Client: The target is a DUF3757 domain-containing protein from Pseudomonadota: MYISKKLTVFFSVLSVINTVYAEDHFCPSADLVKKNEKNVQAWENNKLYWQIGYRGWPYAEQIGFDQAFFFPKTHKLDCRYKWINPQQPGTYLWTSVLLSPDANAIVEVSGTNWSKKEDFYNCTSGRPETCAFKIKLKKTP

The starting minibinder is: MIKAKLILIDKNGEESEIQIEIKKYGDEYYMILKSPKSEAPPFFQYLASVYQSLEKAIKKGKDEFEKNLRKTVKKFEKEYNRKLKSLEFSEEED

The predicted pose of the binder on its target:
Amino acid sequence: MYISKKLTVFFSVLSVINTVYAEDHFCPSADLVKKNEKNVQAWENNKLYWQIGYRGWPYAEQIGFDQAFFFPKTHKLDCRYKWINPQQPGTYLWTSVLLSPDANAIVEVSGTNWSKKEDFYNCTSGRPETCAFKIKLKKTP
Amino acid sequence: MIKAKLILIDKNGEESEIQIEIKKYGDEYYMILKSPKSEAPPFFQYLASVYQSLEKAIKKGKDEFEKNLRKTVKKFEKEYNRKLKSLEFSEEED
């Protein structure tokens, strides 16, 4: 127990640091979303699971990232992608990709590109990598 | 084509209208949402969360879609503190 006082403090600090230092995460690329547009199951991307919510038109050749949303009341992170309907030029249809729920996780928006609205946050900076969020594991009280 | 029109009352007593159109393209259906910017993101999130169930309901027919949409709106009322003033369905030719 002679160095255990220092070791105990380091162990406790490391445990707290590990739960606080969540890495930045991002919405999937539009290409990955297009690849999975007909997949009814969740898929993995960068250690997170994603699922199609609102499905855009599956015949679109290309889609682009539009913006990210975070809804505090429902704790949902929603990534939205747009494409032009070739049958109706000038019309955009949307695909929604939701971060799969995890009862043990807390989502927080990160960085300066998010705008706070009454019922949601949105990030309109144009690219997934500019709309960062963090995942923190819930702690037992 | 199925259309739904919702009139919602927010926490400040203000009314807003949301329109939903279900259109067919080939063998697929898609949903067009017209709403005020302040209501679109949270209401669309609810639609997105249950879209696979709504898509199945659309394929079964108008009555099943109406049933499932009413359930979705009821949950939205509670979560976002809104009141549904009216929800009307109609059918139109393309």

Consultant: All structures and binding effects here are predictions, so experiments might show something different.

Client: Where does the I32L+Q45R design land relative to the start?

Consultant: Below it in predicted binding, so the start stays. Binder I32 rests against target L93, while binder Q45 lies against target F71 and K76 and hydrogen-bonds to T74. The variant has no reliable placement. Arginine may suit the positive K76 poorly, but either substitution could be responsible.

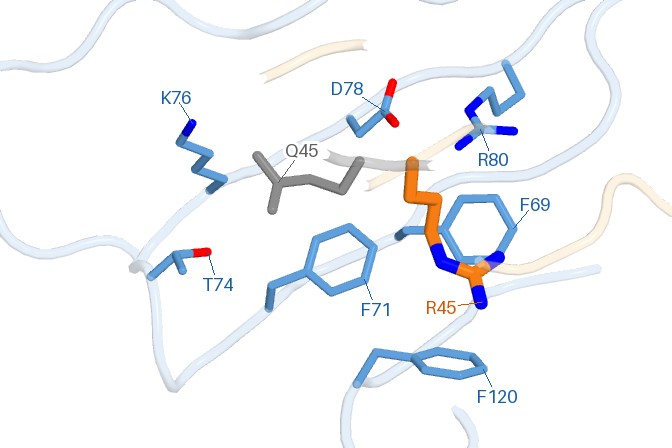
Q45R near target F71, T74 and K76, with the old side chain gray, the new one orange and target residues blue. These views use one predicted model apiece and draw its polar contacts as dashes; the description keeps to bonds found in a majority of the models.

Client: Does G26N make the association less stable?

Consultant: No, it is predicted to become more stable, and G26N is kept. The loop glycine has no steady contact, whereas asparagine grazes target Y59. Binder M31 gains a backbone hydrogen bond with target R55, binder K23 meets target W57, and binder K11 pairs with target D119, though binder E55 loses its salt bridge. The benefit may be indirect.

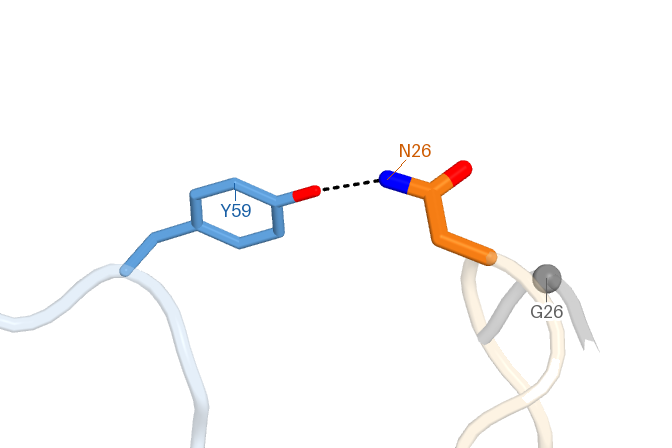
G26N beside target Y59, with the old binder laid onto the new pose.

Client: What happens to binding with M31F+P42E?

Consultant: It is expected to deteriorate, so both are dropped. Binder M31 lies against target Y54 and bonds to the R55 backbone, but phenylalanine only brushes them. Binder E42 keeps proline's contacts with target F71 and F120, yet brings negative charge near D119. Either change could hurt.

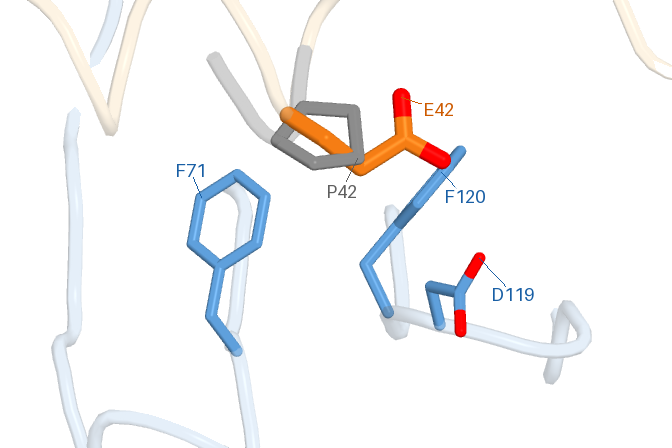
P42E among target F71, D119 and F120.

Client: Does P42E+F44K+E79D compromise binding relative to the best design so far?

Consultant: No, it's a predicted improvement, and all three carry forward. Binder E42 touches target F71, still close to D119. Binder F44 leans on target R80, whereas lysine only skims R80 and W94. Binder D79 preserves a backbone hydrogen bond to target K73. Elsewhere, binder P41 gains a backbone hydrogen bond to target R80, and binder E55 regains its salt bridge with target R55. No single substitution can take the credit.

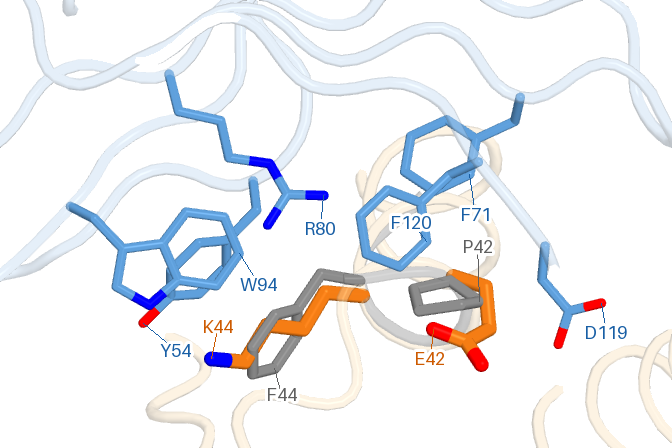
P42E and F44K with target F71, R80, W94 and D119.

Client: Where does M31F alone land?

Consultant: Far below the best design so far in predicted binding. Binder M31 contacts target Y54 and makes a backbone hydrogen bond to it, while the variant finds no dependable pose. A rigid ring may not fit where flexible methionine does.

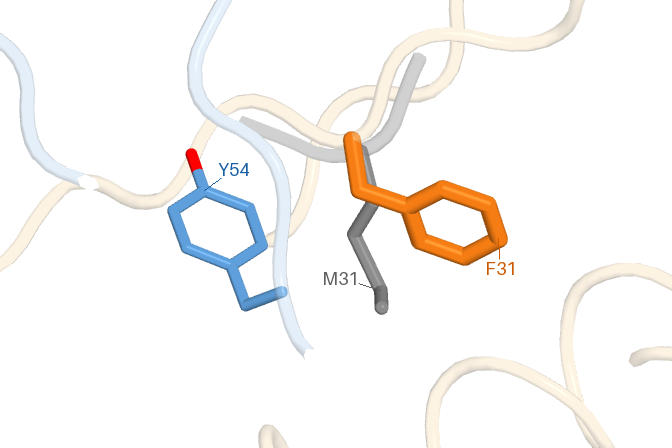
M31F beside target Y54, overlaid on the earlier design's pose.

Client: Does Y25R+M31N make the association less stable?

Consultant: Yes, far less stable in the prediction, with no clear docking. Binder Y25 sits against target W57, and binder M31 against target Y54. More polar replacements plausibly cover these aromatic rings poorly, though their effects can't be separated.

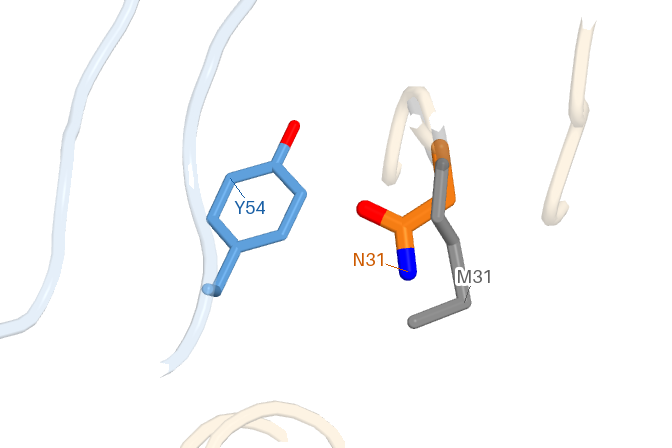
M31N beside target Y54, overlaid on the earlier design's pose.

Client: What happens when the binder carries Y29E+Y30D+P41S?

Consultant: Predicted binding deteriorates sharply, and the pose becomes uncertain. Binder Y29 hardly reaches target R55, but binder Y30 covers target W57, and binder P41 nestles against target F69, F71 and F120. Two acids and a serine probably give up too much nonpolar contact.

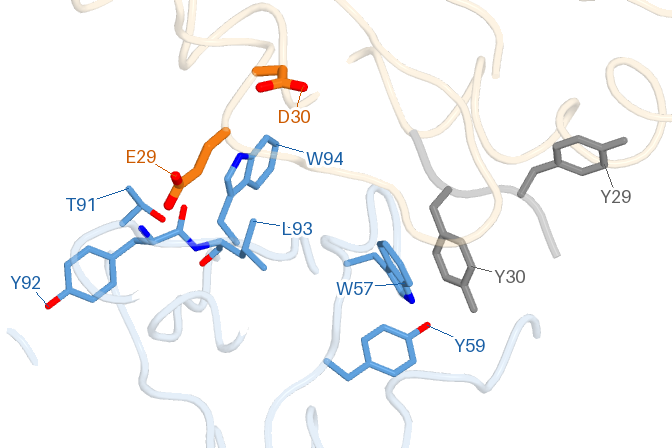
Y29E and Y30D near target W57, Y59 and L93, overlaid on the earlier design's pose.

Client: Does Y46P+A48G compromise binding?

Consultant: Yes, severely, according to the prediction. Binder Y46 touches target T74 and binder A48 meets target G53, while the variant cannot be placed reliably. Both positions lie in the binder's first helix, which proline and glycine could destabilize.

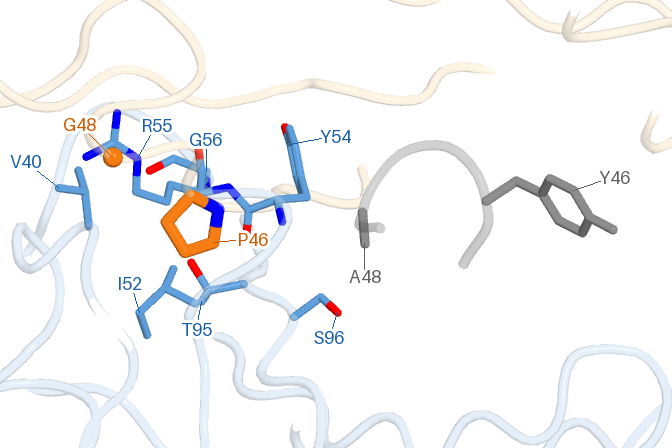
Y46P and A48G near target Y54, R55 and S96, overlaid on the earlier design's pose.

Client: Where does P41K+Q45Y+Q52N land?

Consultant: Far below the best design so far, with no trustworthy complex predicted. It replaces binder P41 at the target's phenylalanine cluster, binder Q45 with its hydrogen bond to target T74, and binder Q52, which bonds to the backbone of target V40. Lysine may suit that cluster poorly, and the other replacements may miss those bonds.

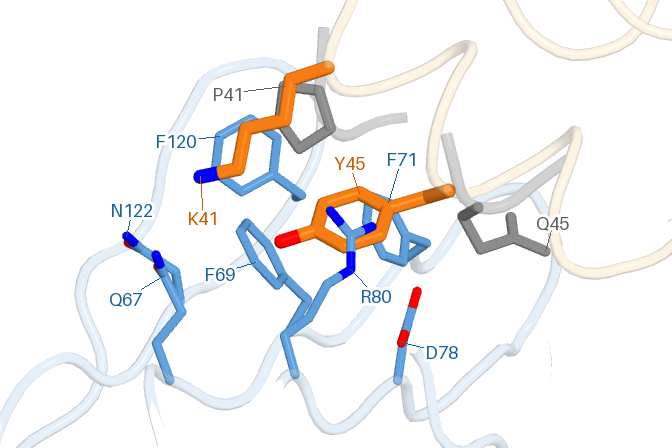
P41K and Q45Y near target F69, F71 and F120, overlaid on the earlier design's pose.

Client: Does K44A+S49N make the association less stable?

Consultant: Yes, the modelled association is much less stable. Binder position 44 trades light touches on target R80 and W94 for contact with Y54. Binder position 49 loses its faint contacts with target K76 and L98. These small changes don't readily explain so large a drop.

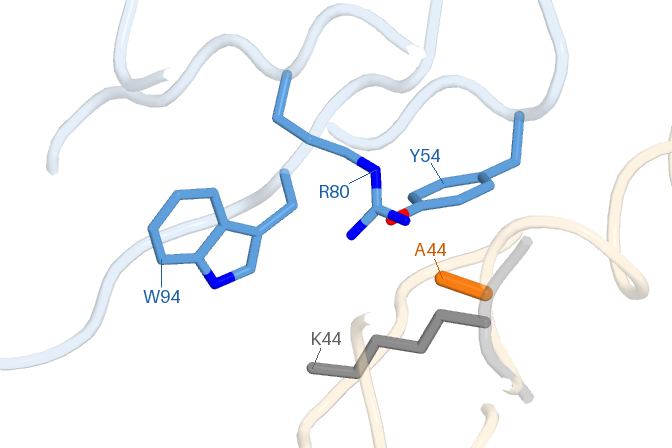
K44A with target Y54, R80 and W94.

Client: What happens to binding with A48K+Y51K?

Consultant: It is expected to deteriorate greatly, and no settled pose emerges. Binder A48 sits against target G53, and binder Y51 spreads over target G53, Y54 and R55. Lysines could crowd this close approach and be repelled by R55.

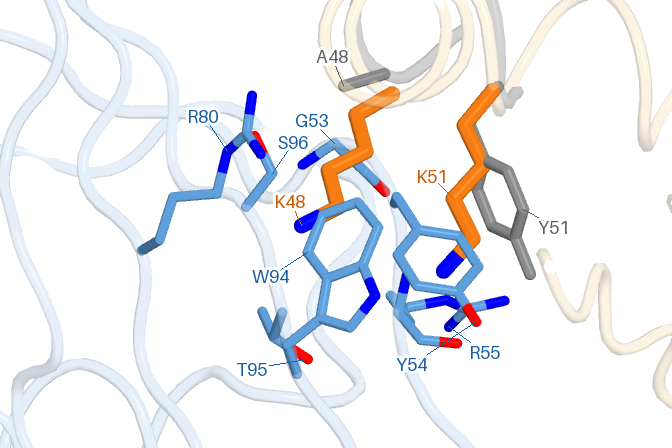
A48K and Y51K near target G53, Y54 and R55, overlaid on the earlier design's pose.

Client: Does D10K+N81D compromise binding?

Consultant: No, predicted binding improves, making this the best design so far. Neither original residue has a steady target contact, nor does binder D81. Binder K10 takes over from K11 in a salt bridge with target E118. Binder K37 also pairs with target D66, although near the like-charged K82. Better charge matching may help, but neither substitution is tested alone.

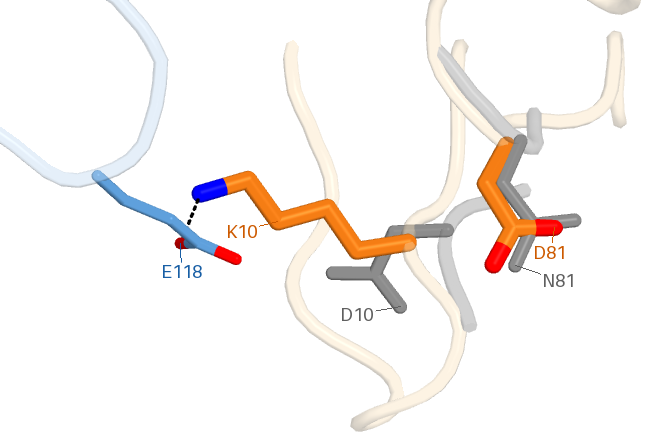
D10K and N81D with target E118.

Client: Where does M31F land on this updated design?

Consultant: Far below it in predicted binding. Methionine's packing against target Y54 gives way to glancing contacts with Y54, Y92 and L93. The binder shifts, and its A48 leaves target G53. This again suggests that the ring fits poorly.

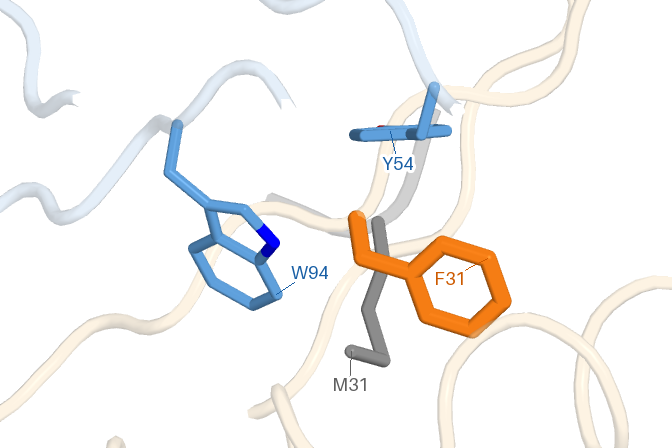
M31F near target Y54 and W94, with the old binder laid onto the new pose.

Client: Does E21L make the association less stable?

Consultant: Yes, computed stability falls steeply. Neither residue at binder position 21 steadily contacts the target. Binder K37 loses its salt bridge with target D66, and binder Y51 loses contact with target R55, but the contacts don't reveal why.

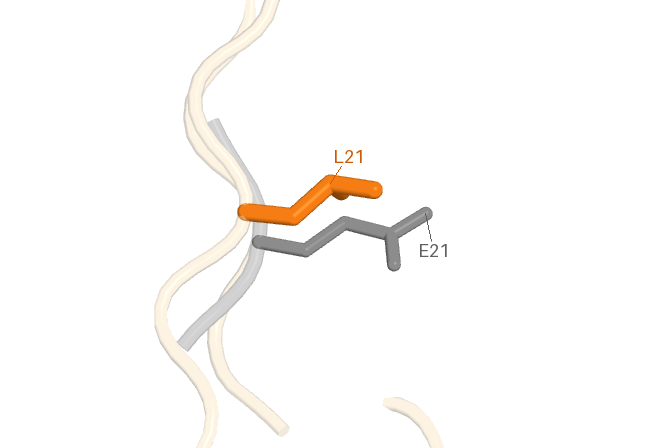
E21L, with the old binder laid onto the new pose and no target residue close enough to draw.

Client: What happens when the binder carries A48L?

Consultant: Predicted binding becomes far worse, without a credible pose. Binder A48 fits against target G53, where the absence of a side chain lets the helix come close. Leucine is probably too bulky there.

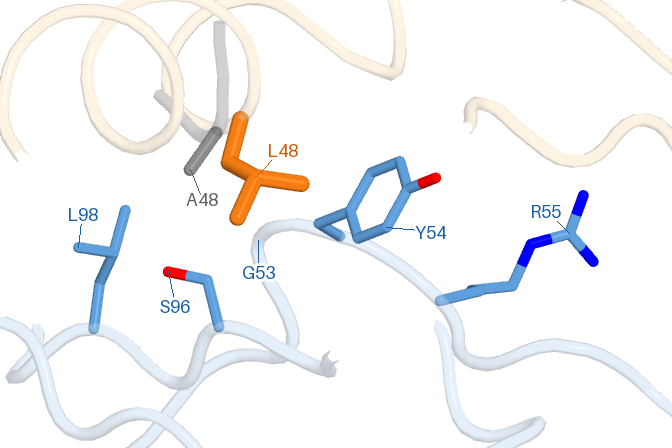
A48L near target G53, Y54 and S96, overlaid on the earlier design's pose.

Client: Does L33I+P36I compromise binding?

Consultant: No, it's a predicted improvement, and both are kept. Binder L33 touches target Y54, whereas isoleucine touches both Y54 and W94 and makes backbone hydrogen bonds to them. Its branched side chain favors strands and may position the backbone better. Binder position 36 has no steady contact either way, but could contribute indirectly.

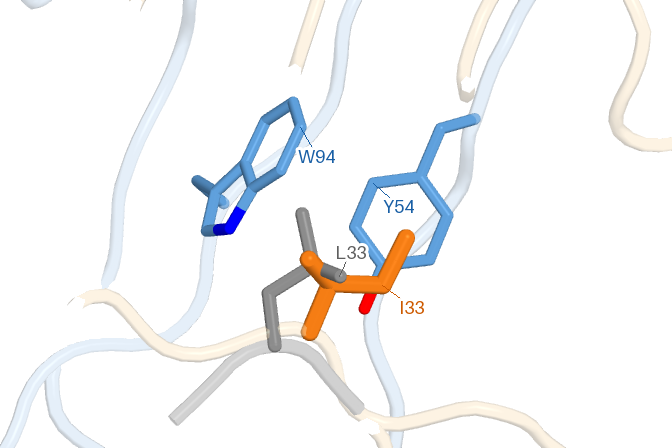
L33I with target Y54 and W94.

Client: Which design is best overall?

Consultant: The one carrying D10K+G26N+L33I+P36I+P42E+F44K+E79D+N81D. It is predicted to bind far better than the start, with a confidently modelled interface: MIKAKLILIKKNGEESEIQIEIKKYNDEYYMIIKSIKSEAPEFKQYLASVYQSLEKAIKKGKDEFEKNLRKTVKKFEKDYDRKLKSLEFSEEED

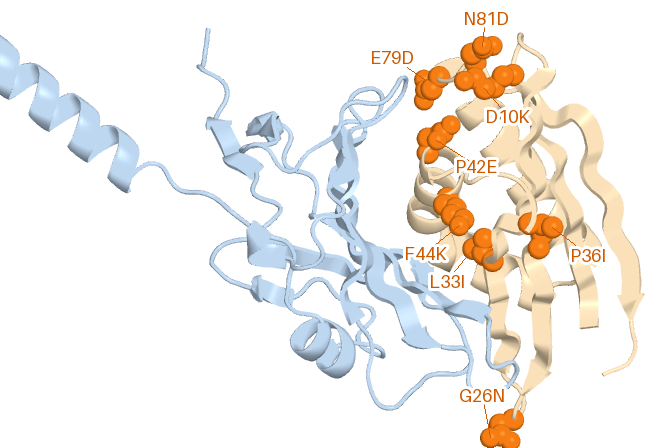
The final complex, with the target pale blue, the binder pale orange and side chains that differ from the start as orange spheres.

Client: What does this target want from a binder?

Consultant: The predictions favor covering its aromatic residues with closely fitting side chains. On the binder's strands, that means Y25, Y30 and I32 against target W57, flexible M31 beside target Y54, and branched I33 against target Y54 and W94.

On the binder's first helix, they favor compact, nonpolar P41 at target F69, F71 and F120, small A48 at target G53, and aromatic Y51 over target G53 and Y54. Binder Q45 and Q52 supply hydrogen bonds to target T74 and V40, and positive binder K10 complements target E118. Many of these preferences rest on grouped substitutions.

The clearest things to avoid in the binder are phenylalanine at 31, leucine at 48 and, for unclear reasons, leucine at 21. More tentatively, the predictions disfavor new helix breakers within the first helix and charged replacements for the tyrosines that cover the target's rings.